Student: The target is an integrase DNA-binding domain-containing protein from Candidatus Competibacteraceae.

Target sequence: MALTDSAIKSFRNSTPSTVKLADEKGLFLLITASGAKLWRARYRFANREQLLALGAYPGVSLEEARLRRDEIRRQAAAVIDRLPIEALTCQQ

Starting antibody Fv, numbered sequentially along each chain: VH: EVQLQQSGTVLARPGASVKMSCEASGYSKTGAHMHWVKQRPGQGLEWIGAINLVDGETSYIQKFKGKAKLTAVTSTTSVYMELSSLTNEDSAVYYCTLVVFPRLEYYWGQGTLVTVSA VL: EIVLTQSPVTLSVTPGDSVSLSCRASRDINVFLHWFQQTSHESPRLLIKYASILESGIPSRFSGSGSGTDFTLSINSVETEDFGMYFCQQGFNKPYTFGGGTKLEIK

The predicted pose of the binder on its target:
């Protein structure tokens, strides 16, 4: 389910742990116990999940976070396309 | 165009501290990390640590914990490495390198020579 | 910490020879192995990333192969500008350690 600005603005983390609010296509917002709101992009690379920091809300808006997420996914796919098939399945 | 410029040669005495800079321009901060690498004369490359240019998170190899300190100024493109309690073993060239994920692009500074002598 | 062992330590060749340099990791690092060249007093430059991907601007005589723990950098028909040091680096887990290097020198 996609995030909205109103959902982000109204959310309050009432727990001592970091809470994750998911958008789509690997984008999510981490809300720490201190209230910091941190964008992350998740993507798969060589059969591993990778995680990149995209910046903090509200300085990085939902719209901007989505643009950065899309660019990261595009770049990752381009690199994966250059890897041999064996490398993508050779784990452990 | 991505450009890295490191601060100049440092001559220091044992026990002192040195703070060197790396200025980077022309890059997108998304996916960008600054790594620091040591090279003693005639020796190989030694990874010191990295700082995430988006959130300031640092990491160090165990040997350099407490020895090296990485900082970045969020309002500029400057990254700093401070080396404390200098000894002869710290005499080396120190490189900064900007590493950008997921494409894995490396951009190297020209190196900063540190010479520690009594 | 992941240890990378490069061999041989030194490789003496004549221009035109083809050579292979080895990098062995102390654990499975998938394809997260990168190769750097460093010629005489210059900053290193990236040659091969993710074990086999040739970096832009690097001559096609360079190639990389391997996955898991055993990796190879190959130079087909060594040219005079290729002499220098070669380092592997793993990008699998922090700290991102380097190998000890292989010196490619003129025979």
């Amino acid at each position: 389910m996609a995030l909205t600005d109103s959902a982000i603005k109204s959310f309050r983390n009432s727990t001592p742990s970091t809470v994750k609010l998911a958008d789509e296509k690997g984008l999510f917002l981490l809300i720490t116990a201190s209230g910091a709101k941190l964008w992350r992009a998740r993507y798969r690379f060589a059969n591993r999940e990778q995680l990149l920091a995209l910046g903090a809300y509200p300085g990085v808006s939902l719209e901007e976070a989505r643009l950065r997420r899309d660019e990261i996914r595009r770049q990752a796919a381009a690199v994966i396309d250059r890897l041999p098939i064996e490398a993508l399945t050779c784990q452990q | 165009e991505v450009q890295l410029q490191q601060s100049g040669t440092v001559l220091a005495r044992p026990g002192a501290s040195v703070k060197m800079s790396c200025e980077a321009s022309g890059y997108s901060k998304t996916g960008a990390h600054m790594h620091w690498v040591k090279q003693r004369p005639g020796q190989g490359l030694e990874w010191i640590g990295a700082i995430n240019l988006v959130d300031g998170e640092t990491s160090y190899i165990q040997k350099f914990k407490g020895k090296a300190k990485l900082t970045a100024v969020t309002s500029t493109t400057s990254v700093y490495m401070e080396l404390s309690s200098l000894t002869n073993e710290d005499s080396a060239v120190y490189y900064c390198t900007l590493v950008v994920f997921p494409r894995l692009e490396y951009y190297w500074g020209q190196g900063t020579l540190v010479t520690v002598s009594a | 910490e992941i240890v990378l062992t490069q061999s041989p330590v030194t490789l003496s060749v004549t221009p035109g020879d083809s050579v292979s340099l080895s990098c062995r990791a102390s654990r499975d690092i998938n394809v997260f192995l990168h190769w750097f060249q460093q010629t005489s007093h210059e900053s290193p430059r990236l040659l091969i990333k993710y074990a086999s991907i040739l970096e832009s601007g690097i001559p096609s005589r360079f190639s990389g192969s391997g996955s898991g723990t055993d990796f190879t950098l190959s130079i087909n028909s060594v040219e005079t500008e290729d002499f220098g040091m070669y380092f592997c680096q793993q990008g699998f887990n922090k700290p991102y350690t380097f190998g000890g290097g292989t010196k490619l020198e003129i025979k």

Every structure and binding outcome discussed here is a computational prediction, not a measurement.

What happens in the first trial, with light-chain Y50F and F92Y?

Tutor: Predicted affinity falls sharply. In the starting design, light-chain Y50 in CDR-L2 rests against target F45 and V79, while F92 in CDR-L3 lies against target R48 and hydrogen-bonds to it through the backbone. One swap removes a hydroxyl and the other adds one. The variant has no reliable placement on the target, so the contacts cannot explain why such small changes cost so much.

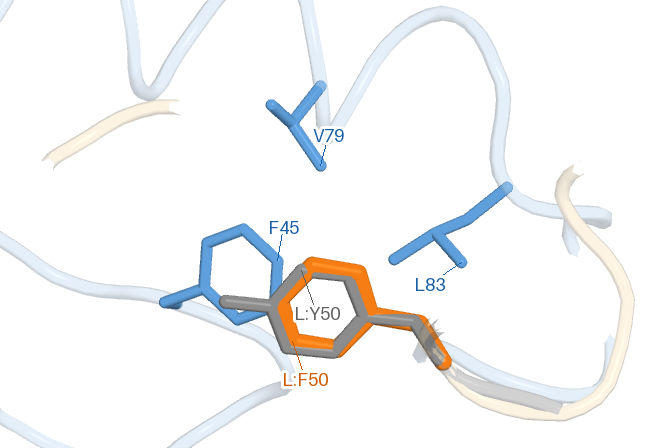
Light-chain Y50F overlaid on the earlier pose near target F45, V79 and L83, with the old side chain gray, the new one orange and target residues blue. Here and below, any dashes link polar atoms that lie close in one sampled model; the text follows the consensus of the predictions, so the two can differ.

Student: What about heavy-chain G31P, N52S and P102A?

Tutor: This is a much poorer predicted binder, with no dependable pose. Heavy-chain G31 and N52 only graze target L52 and A53, but P102 in CDR-H3 nestles among target Y43, I72, Q75 and A76. Alanine would offer less surface there and loosen the loop, while proline at 31 could strain CDR-H1. Either might contribute.

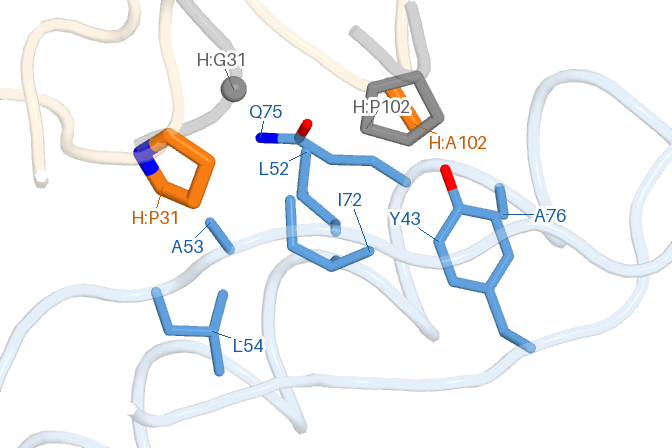
Heavy-chain P102A and G31P with target Y43, L52, I72, Q75 and A76.

Student: And heavy-chain T30K with light-chain L54F?

Tutor: Computed binding goes down steeply, and the model cannot settle on a complex. Heavy-chain T30 in CDR-H1 touches target I72, so lysine would bring a positive charge to a hydrophobic spot near target R68. Light-chain L54 bonds to target R82 through its backbone, which a bulkier side chain might displace.

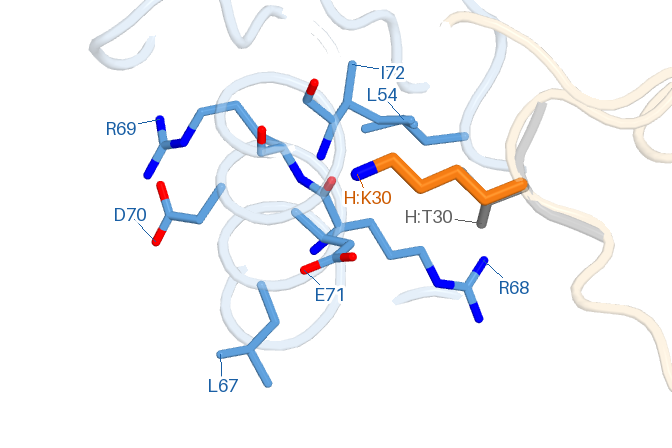
Heavy-chain T30K overlaid on the earlier pose near target L54, R68 and I72.

Student: How do heavy-chain D55S and light-chain K49Q and S52A fare?

Tutor: The variant is far less likely to bind, by the model, and its position is uncertain. Heavy-chain D55 in CDR-H2 forms a salt bridge with target R40, which serine cannot replace. Light-chain S52 only brushes target L83 and P84. Swapping light-chain K49, in the framework, removes a positive charge near target R82, but any relief is not enough. The lost bridge is a plausible cause, though it is not isolated.

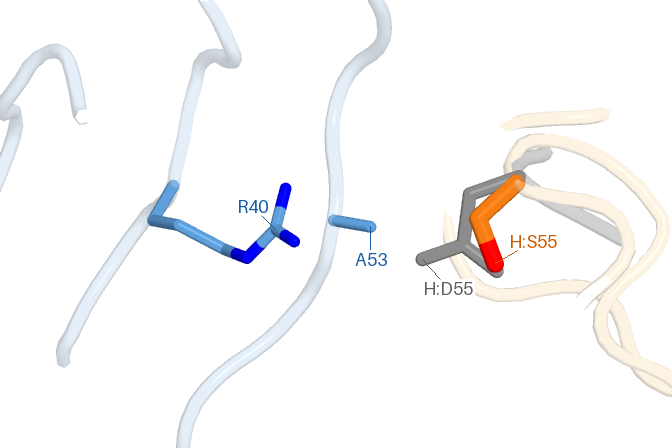
Heavy-chain D55S overlaid on the earlier pose beside target R40 and A53.

Student: Next comes heavy-chain F101L with light-chain S52V.

Tutor: The pair is predicted to be strongly deleterious. Heavy-chain F101 in CDR-H3 leans on target L52, and leucine stays hydrophobic but lacks the broad ring. Valine at light-chain 52 adds a branch close to the CDR-L2 backbone. With no trustworthy pose, neither can be singled out.

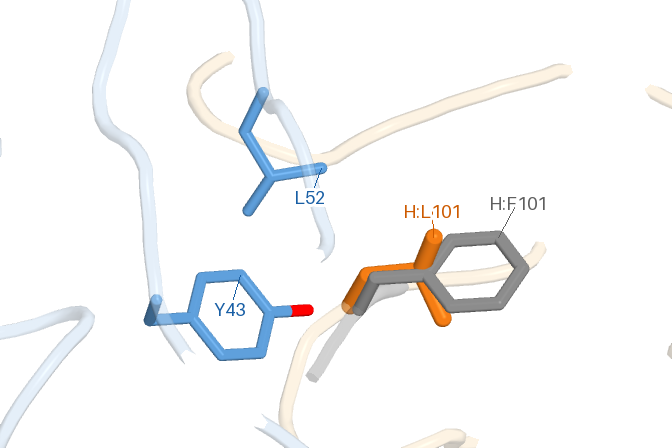
Heavy-chain F101L overlaid on the earlier pose next to target Y43 and L52.

Student: What do light-chain D28E and N93Y do?

Tutor: Predicted affinity drops a long way, and no clear binding arrangement emerges. Light-chain D28 in CDR-L1 hardly reaches target Q91, and N93 in CDR-L3 just skims target R48. Both replacements are larger, but such faint contacts do not explain the loss.

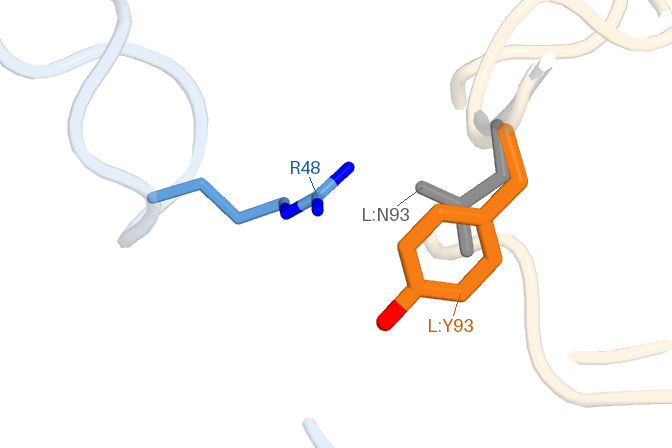
Light-chain N93Y overlaid on the earlier pose by target R48.

Student: Suppose we have heavy-chain V54D with light-chain D28T and N30L.

Tutor: That gives a far poorer predicted binder, which the model cannot place reliably. Heavy-chain V54 in CDR-H2 sits on target A53 and L54, nonpolar company that probably suits aspartate badly. Light-chain N30 hydrogen-bonds to target Q91 and the backbone of target A46, and a leucine side chain can do neither. Light-chain D28 has little contact to lose.

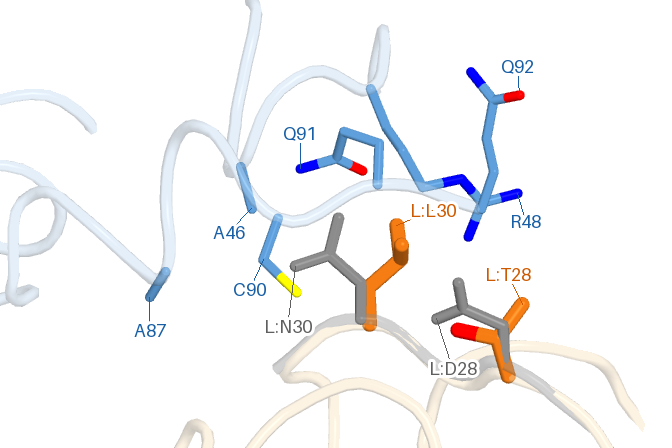
Light-chain N30L and D28T overlaid on the earlier pose near target A46, C90 and Q91.

Student: What of heavy-chain N52L with light-chain F32L?

Tutor: These are predicted to be neutral, so the starting sequence remains the working design. Heavy-chain L52 grazes target A53 just as asparagine does. Light-chain F32 in CDR-L1 covers target F45, A46 and R48; leucine keeps the first two, and light-chain N30 now rests against target A46 too. A smaller hydrophobic residue seems tolerable here.

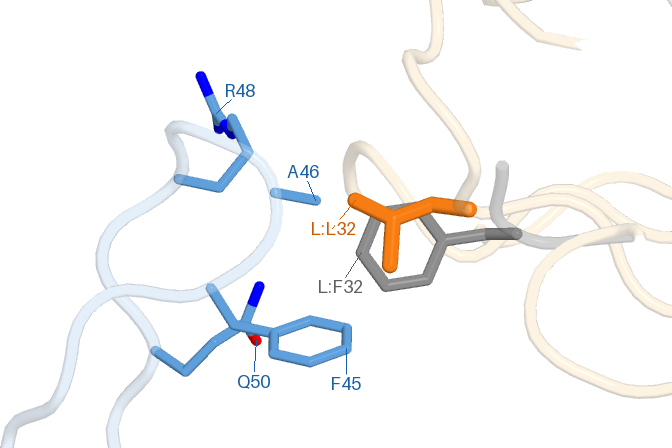
Light-chain F32L with target F45, A46, R48 and Q50.

Student: And heavy-chain T58A, P102F and R103G?

Tutor: Computed binding goes down. Heavy-chain 58 has no lasting target contact in either form. Phenylalanine at heavy-chain 102 keeps target Y43, I72 and A76, adds F45 and Q50, and loses Q75. Glycine at heavy-chain 103 removes a like charge near target R74 but also gives up Q75, while heavy-chain L104 picks up target Q75 and V79. Losing proline and gaining glycine may make CDR-H3 too flexible for the new contacts to pay off.

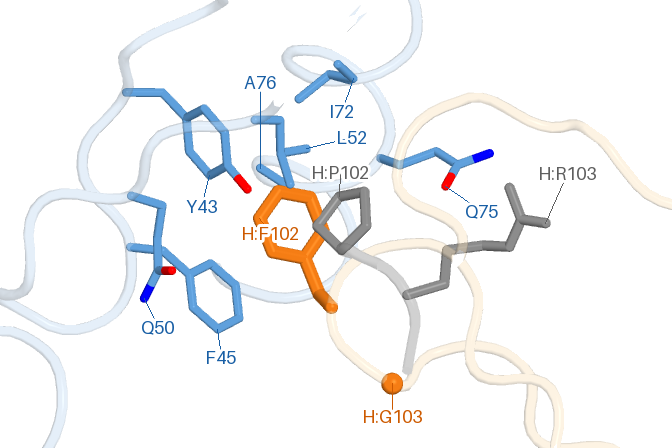
Heavy-chain P102F and R103G with target Y43, F45, Q50, I72, Q75 and A76.

Student: How about heavy-chain P102A with light-chain I53S?

Tutor: By the model, binding becomes much less likely, and the pose is unresolved. Alanine again trims the proline lodged between target Y43 and the helix bearing I72, Q75 and A76. Light-chain I53 lies against target R82 and L83, and serine would shed most of that nonpolar surface. Both P102A variants fare badly, but each carries other swaps.

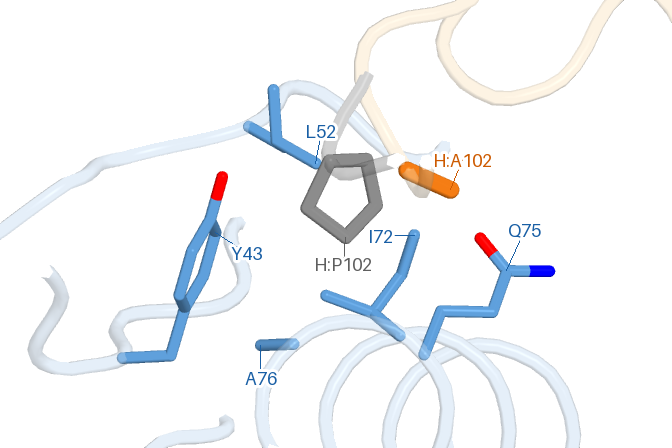
Heavy-chain P102A overlaid on the earlier pose among target Y43, I72, Q75 and A76.

Student: What follows from heavy-chain V54I and F101W with light-chain F32Y?

Tutor: Predicted affinity stays about level, and the working design is unchanged. Heavy-chain I54 still meets target A53 and L54, and W101 still meets target L52. Light-chain Y32 keeps the ring's contacts and adds hydrogen bonds to target Q50 and the backbone of target F45. Those bonds may only repay the cost of taking polar groups out of water.

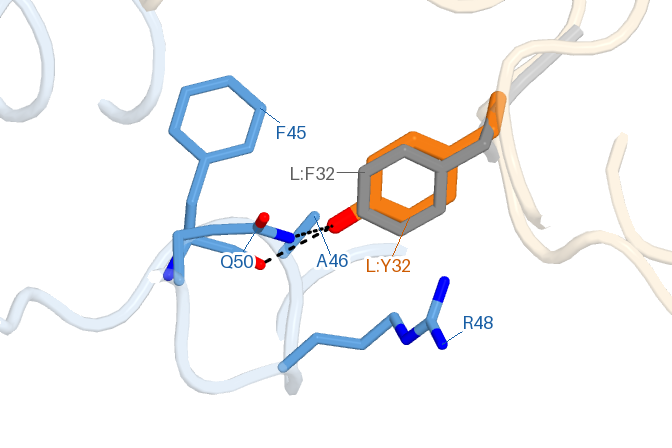
Light-chain F32Y with target F45, A46, R48 and Q50.

Student: Now take heavy-chain D55P and R103F with light-chain N93Q.

Tutor: Computed binding falls heavily, leaving no credible pose. Proline at heavy-chain 55 cannot make the salt bridge to target R40 and may bend CDR-H2. Heavy-chain R103F trades the arginine lying along target Q75 for a rigid ring, and light-chain N93Q lengthens a marginal neighbor of target R48. Both variants lacking D55 do badly, which suggests, without proving, that the bridge matters.

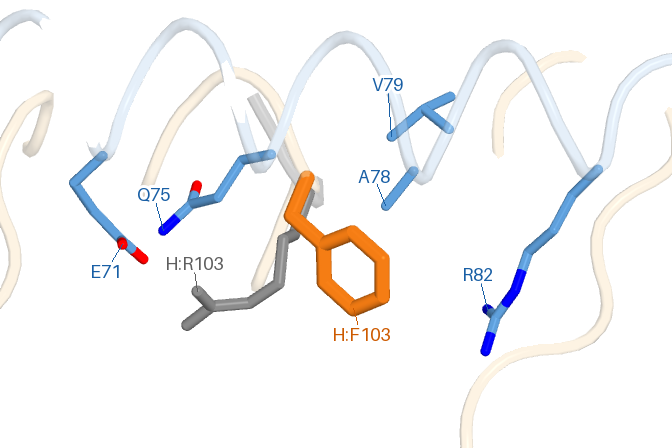
Heavy-chain R103F with target E71, Q75, V79 and R82.

Student: What about heavy-chain P102Y and R103P with light-chain N30G?

Tutor: The combination is predicted to be highly deleterious, with no convincing complex. Shifting proline along by one residue probably reshapes the CDR-H3 tip that meets target Y43 and Q75, and tyrosine needs much more room. Glycine at light-chain 30 also lacks a side chain for bonding to target A46 and Q91.

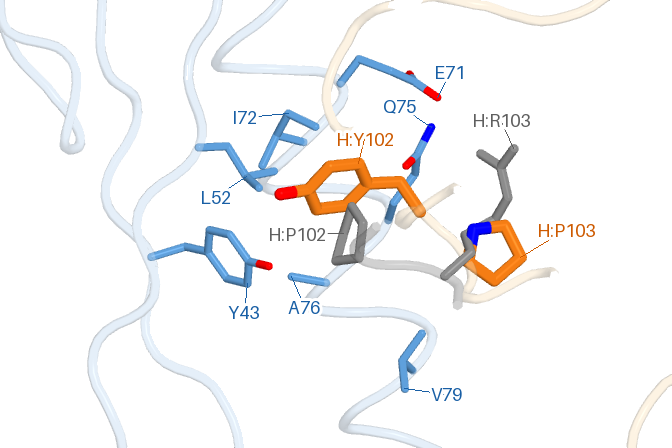
Heavy-chain P102Y and R103P overlaid on the earlier pose near target Y43, I72, Q75 and A76.

Student: How do light-chain D28R, F32L and S52H turn out?

Tutor: Predicted affinity rises, and all three enter the working design. Where light-chain D28 hardly reaches target Q91, arginine hydrogen-bonds to the backbone of target C90. Where light-chain S52 only brushes target L83 and P84, histidine's ring settles against both and A87. Light-chain L32 keeps only target F45, so the gain plausibly comes from the other swaps, though neither is tested alone.

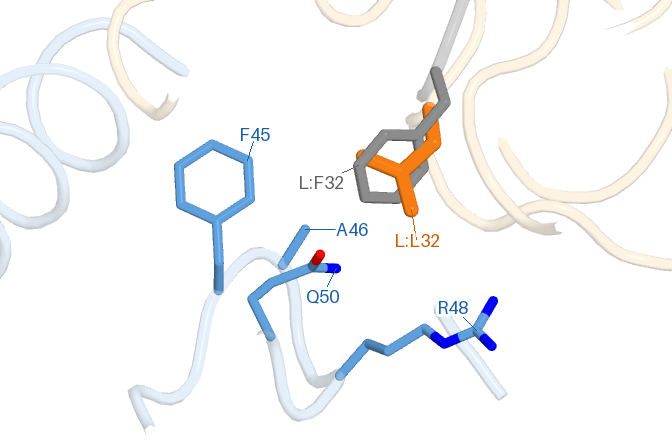
Light-chain F32L beside target F45, A46, R48 and Q50.

Student: And heavy-chain T30I with light-chain L32F?

Tutor: This is a better predicted binder, and both swaps join the working design. Heavy-chain T30 touches only target I72, whereas isoleucine also reaches target L54 and R68, apparently suiting that largely nonpolar patch. The restored ring at light-chain 32 regains target A46 and R48, and light-chain S67 gains a hydrogen bond to the backbone of target A87. Meanwhile heavy-chain P102 loses target I72, and light-chain N30 loses its bond to target A46. The credit cannot be divided between the swaps.

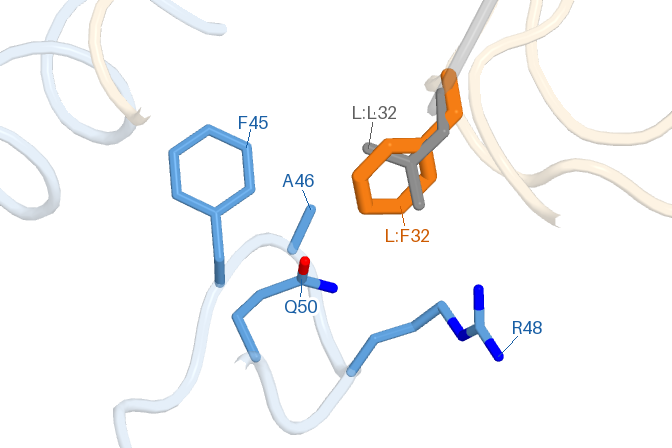
Light-chain L32F with target F45, A46, R48 and Q50.

Student: What happens with heavy-chain I30Y and V54W?

Tutor: Computed binding goes down, so neither is kept. Heavy-chain Y30 meets the same target L54, R68 and I72 as isoleucine. Heavy-chain W54 keeps target A53 and adds G55, and heavy-chain P102 regains target I72. The contacts do not explain the decline, though two large rings may crowd this area.

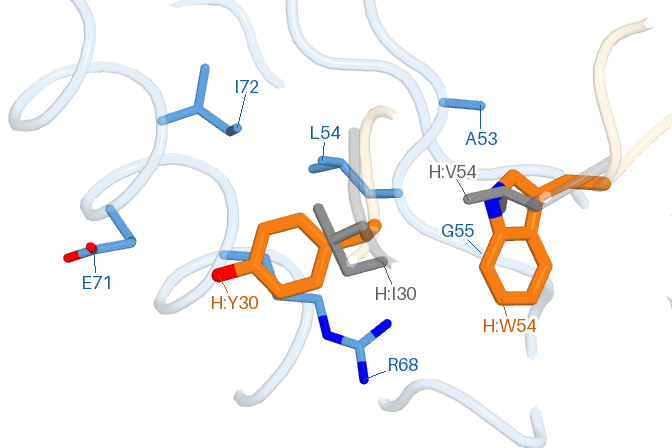
Heavy-chain I30Y and V54W with target A53, L54, G55, R68 and I72.

Student: Which design is best overall?

Tutor: The one carrying heavy-chain T30I with light-chain D28R and S52H, and the original light-chain F32. It is a far better predicted binder than the start, with a confidently modelled interface. In it, light-chain N93 hydrogen-bonds to target R48, while the bond from light-chain R28 to target C90 is no longer evident.

Its sequence is: VH: EVQLQQSGTVLARPGASVKMSCEASGYSKIGAHMHWVKQRPGQGLEWIGAINLVDGETSYIQKFKGKAKLTAVTSTTSVYMELSSLTNEDSAVYYCTLVVFPRLEYYWGQGTLVTVSA VL: EIVLTQSPVTLSVTPGDSVSLSCRASRRINVFLHWFQQTSHESPRLLIKYAHILESGIPSRFSGSGSGTDFTLSINSVETEDFGMYFCQQGFNKPYTFGGGTKLEIK

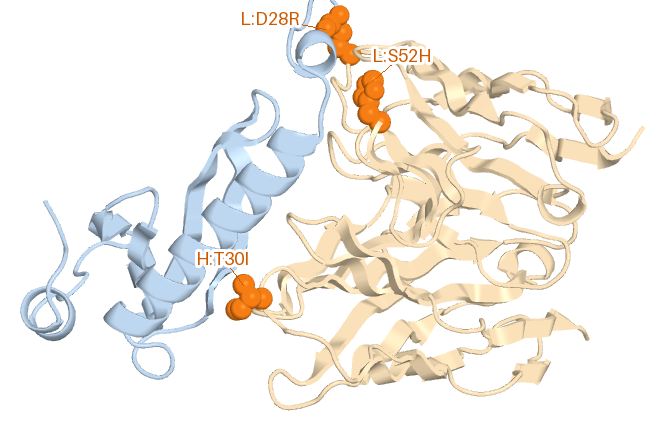
The whole final complex, with the target pale blue, the binder pale orange and side chains that differ from the start as orange spheres.

Student: So what does this target want from a binder?

Tutor: On the heavy chain, the predictions favor a medium-sized hydrophobic residue at 30 for target L54, R68 and I72, valine or isoleucine at 54 for target A53, and aspartate at 55 for target R40. CDR-H3 does best with an aromatic at 101 against target L52, followed by P102 and R103 against target Q75.

On the light chain, they favor rings at 32 and 50 around target F45, although leucine at 32 is tolerated. H52 and I53 cover the target's stretch from R82 to A87, while L54 and F92 supply backbone bonds to target R82 and R48.

The predictions argue against charge at heavy-chain 30 or 54, bulky rings at both together, losing the salt bridge, and remodelling the CDR-H3 tip. Every trial combines swaps, so these preferences are inferences, and extra contacts alone do not guarantee better predicted binding.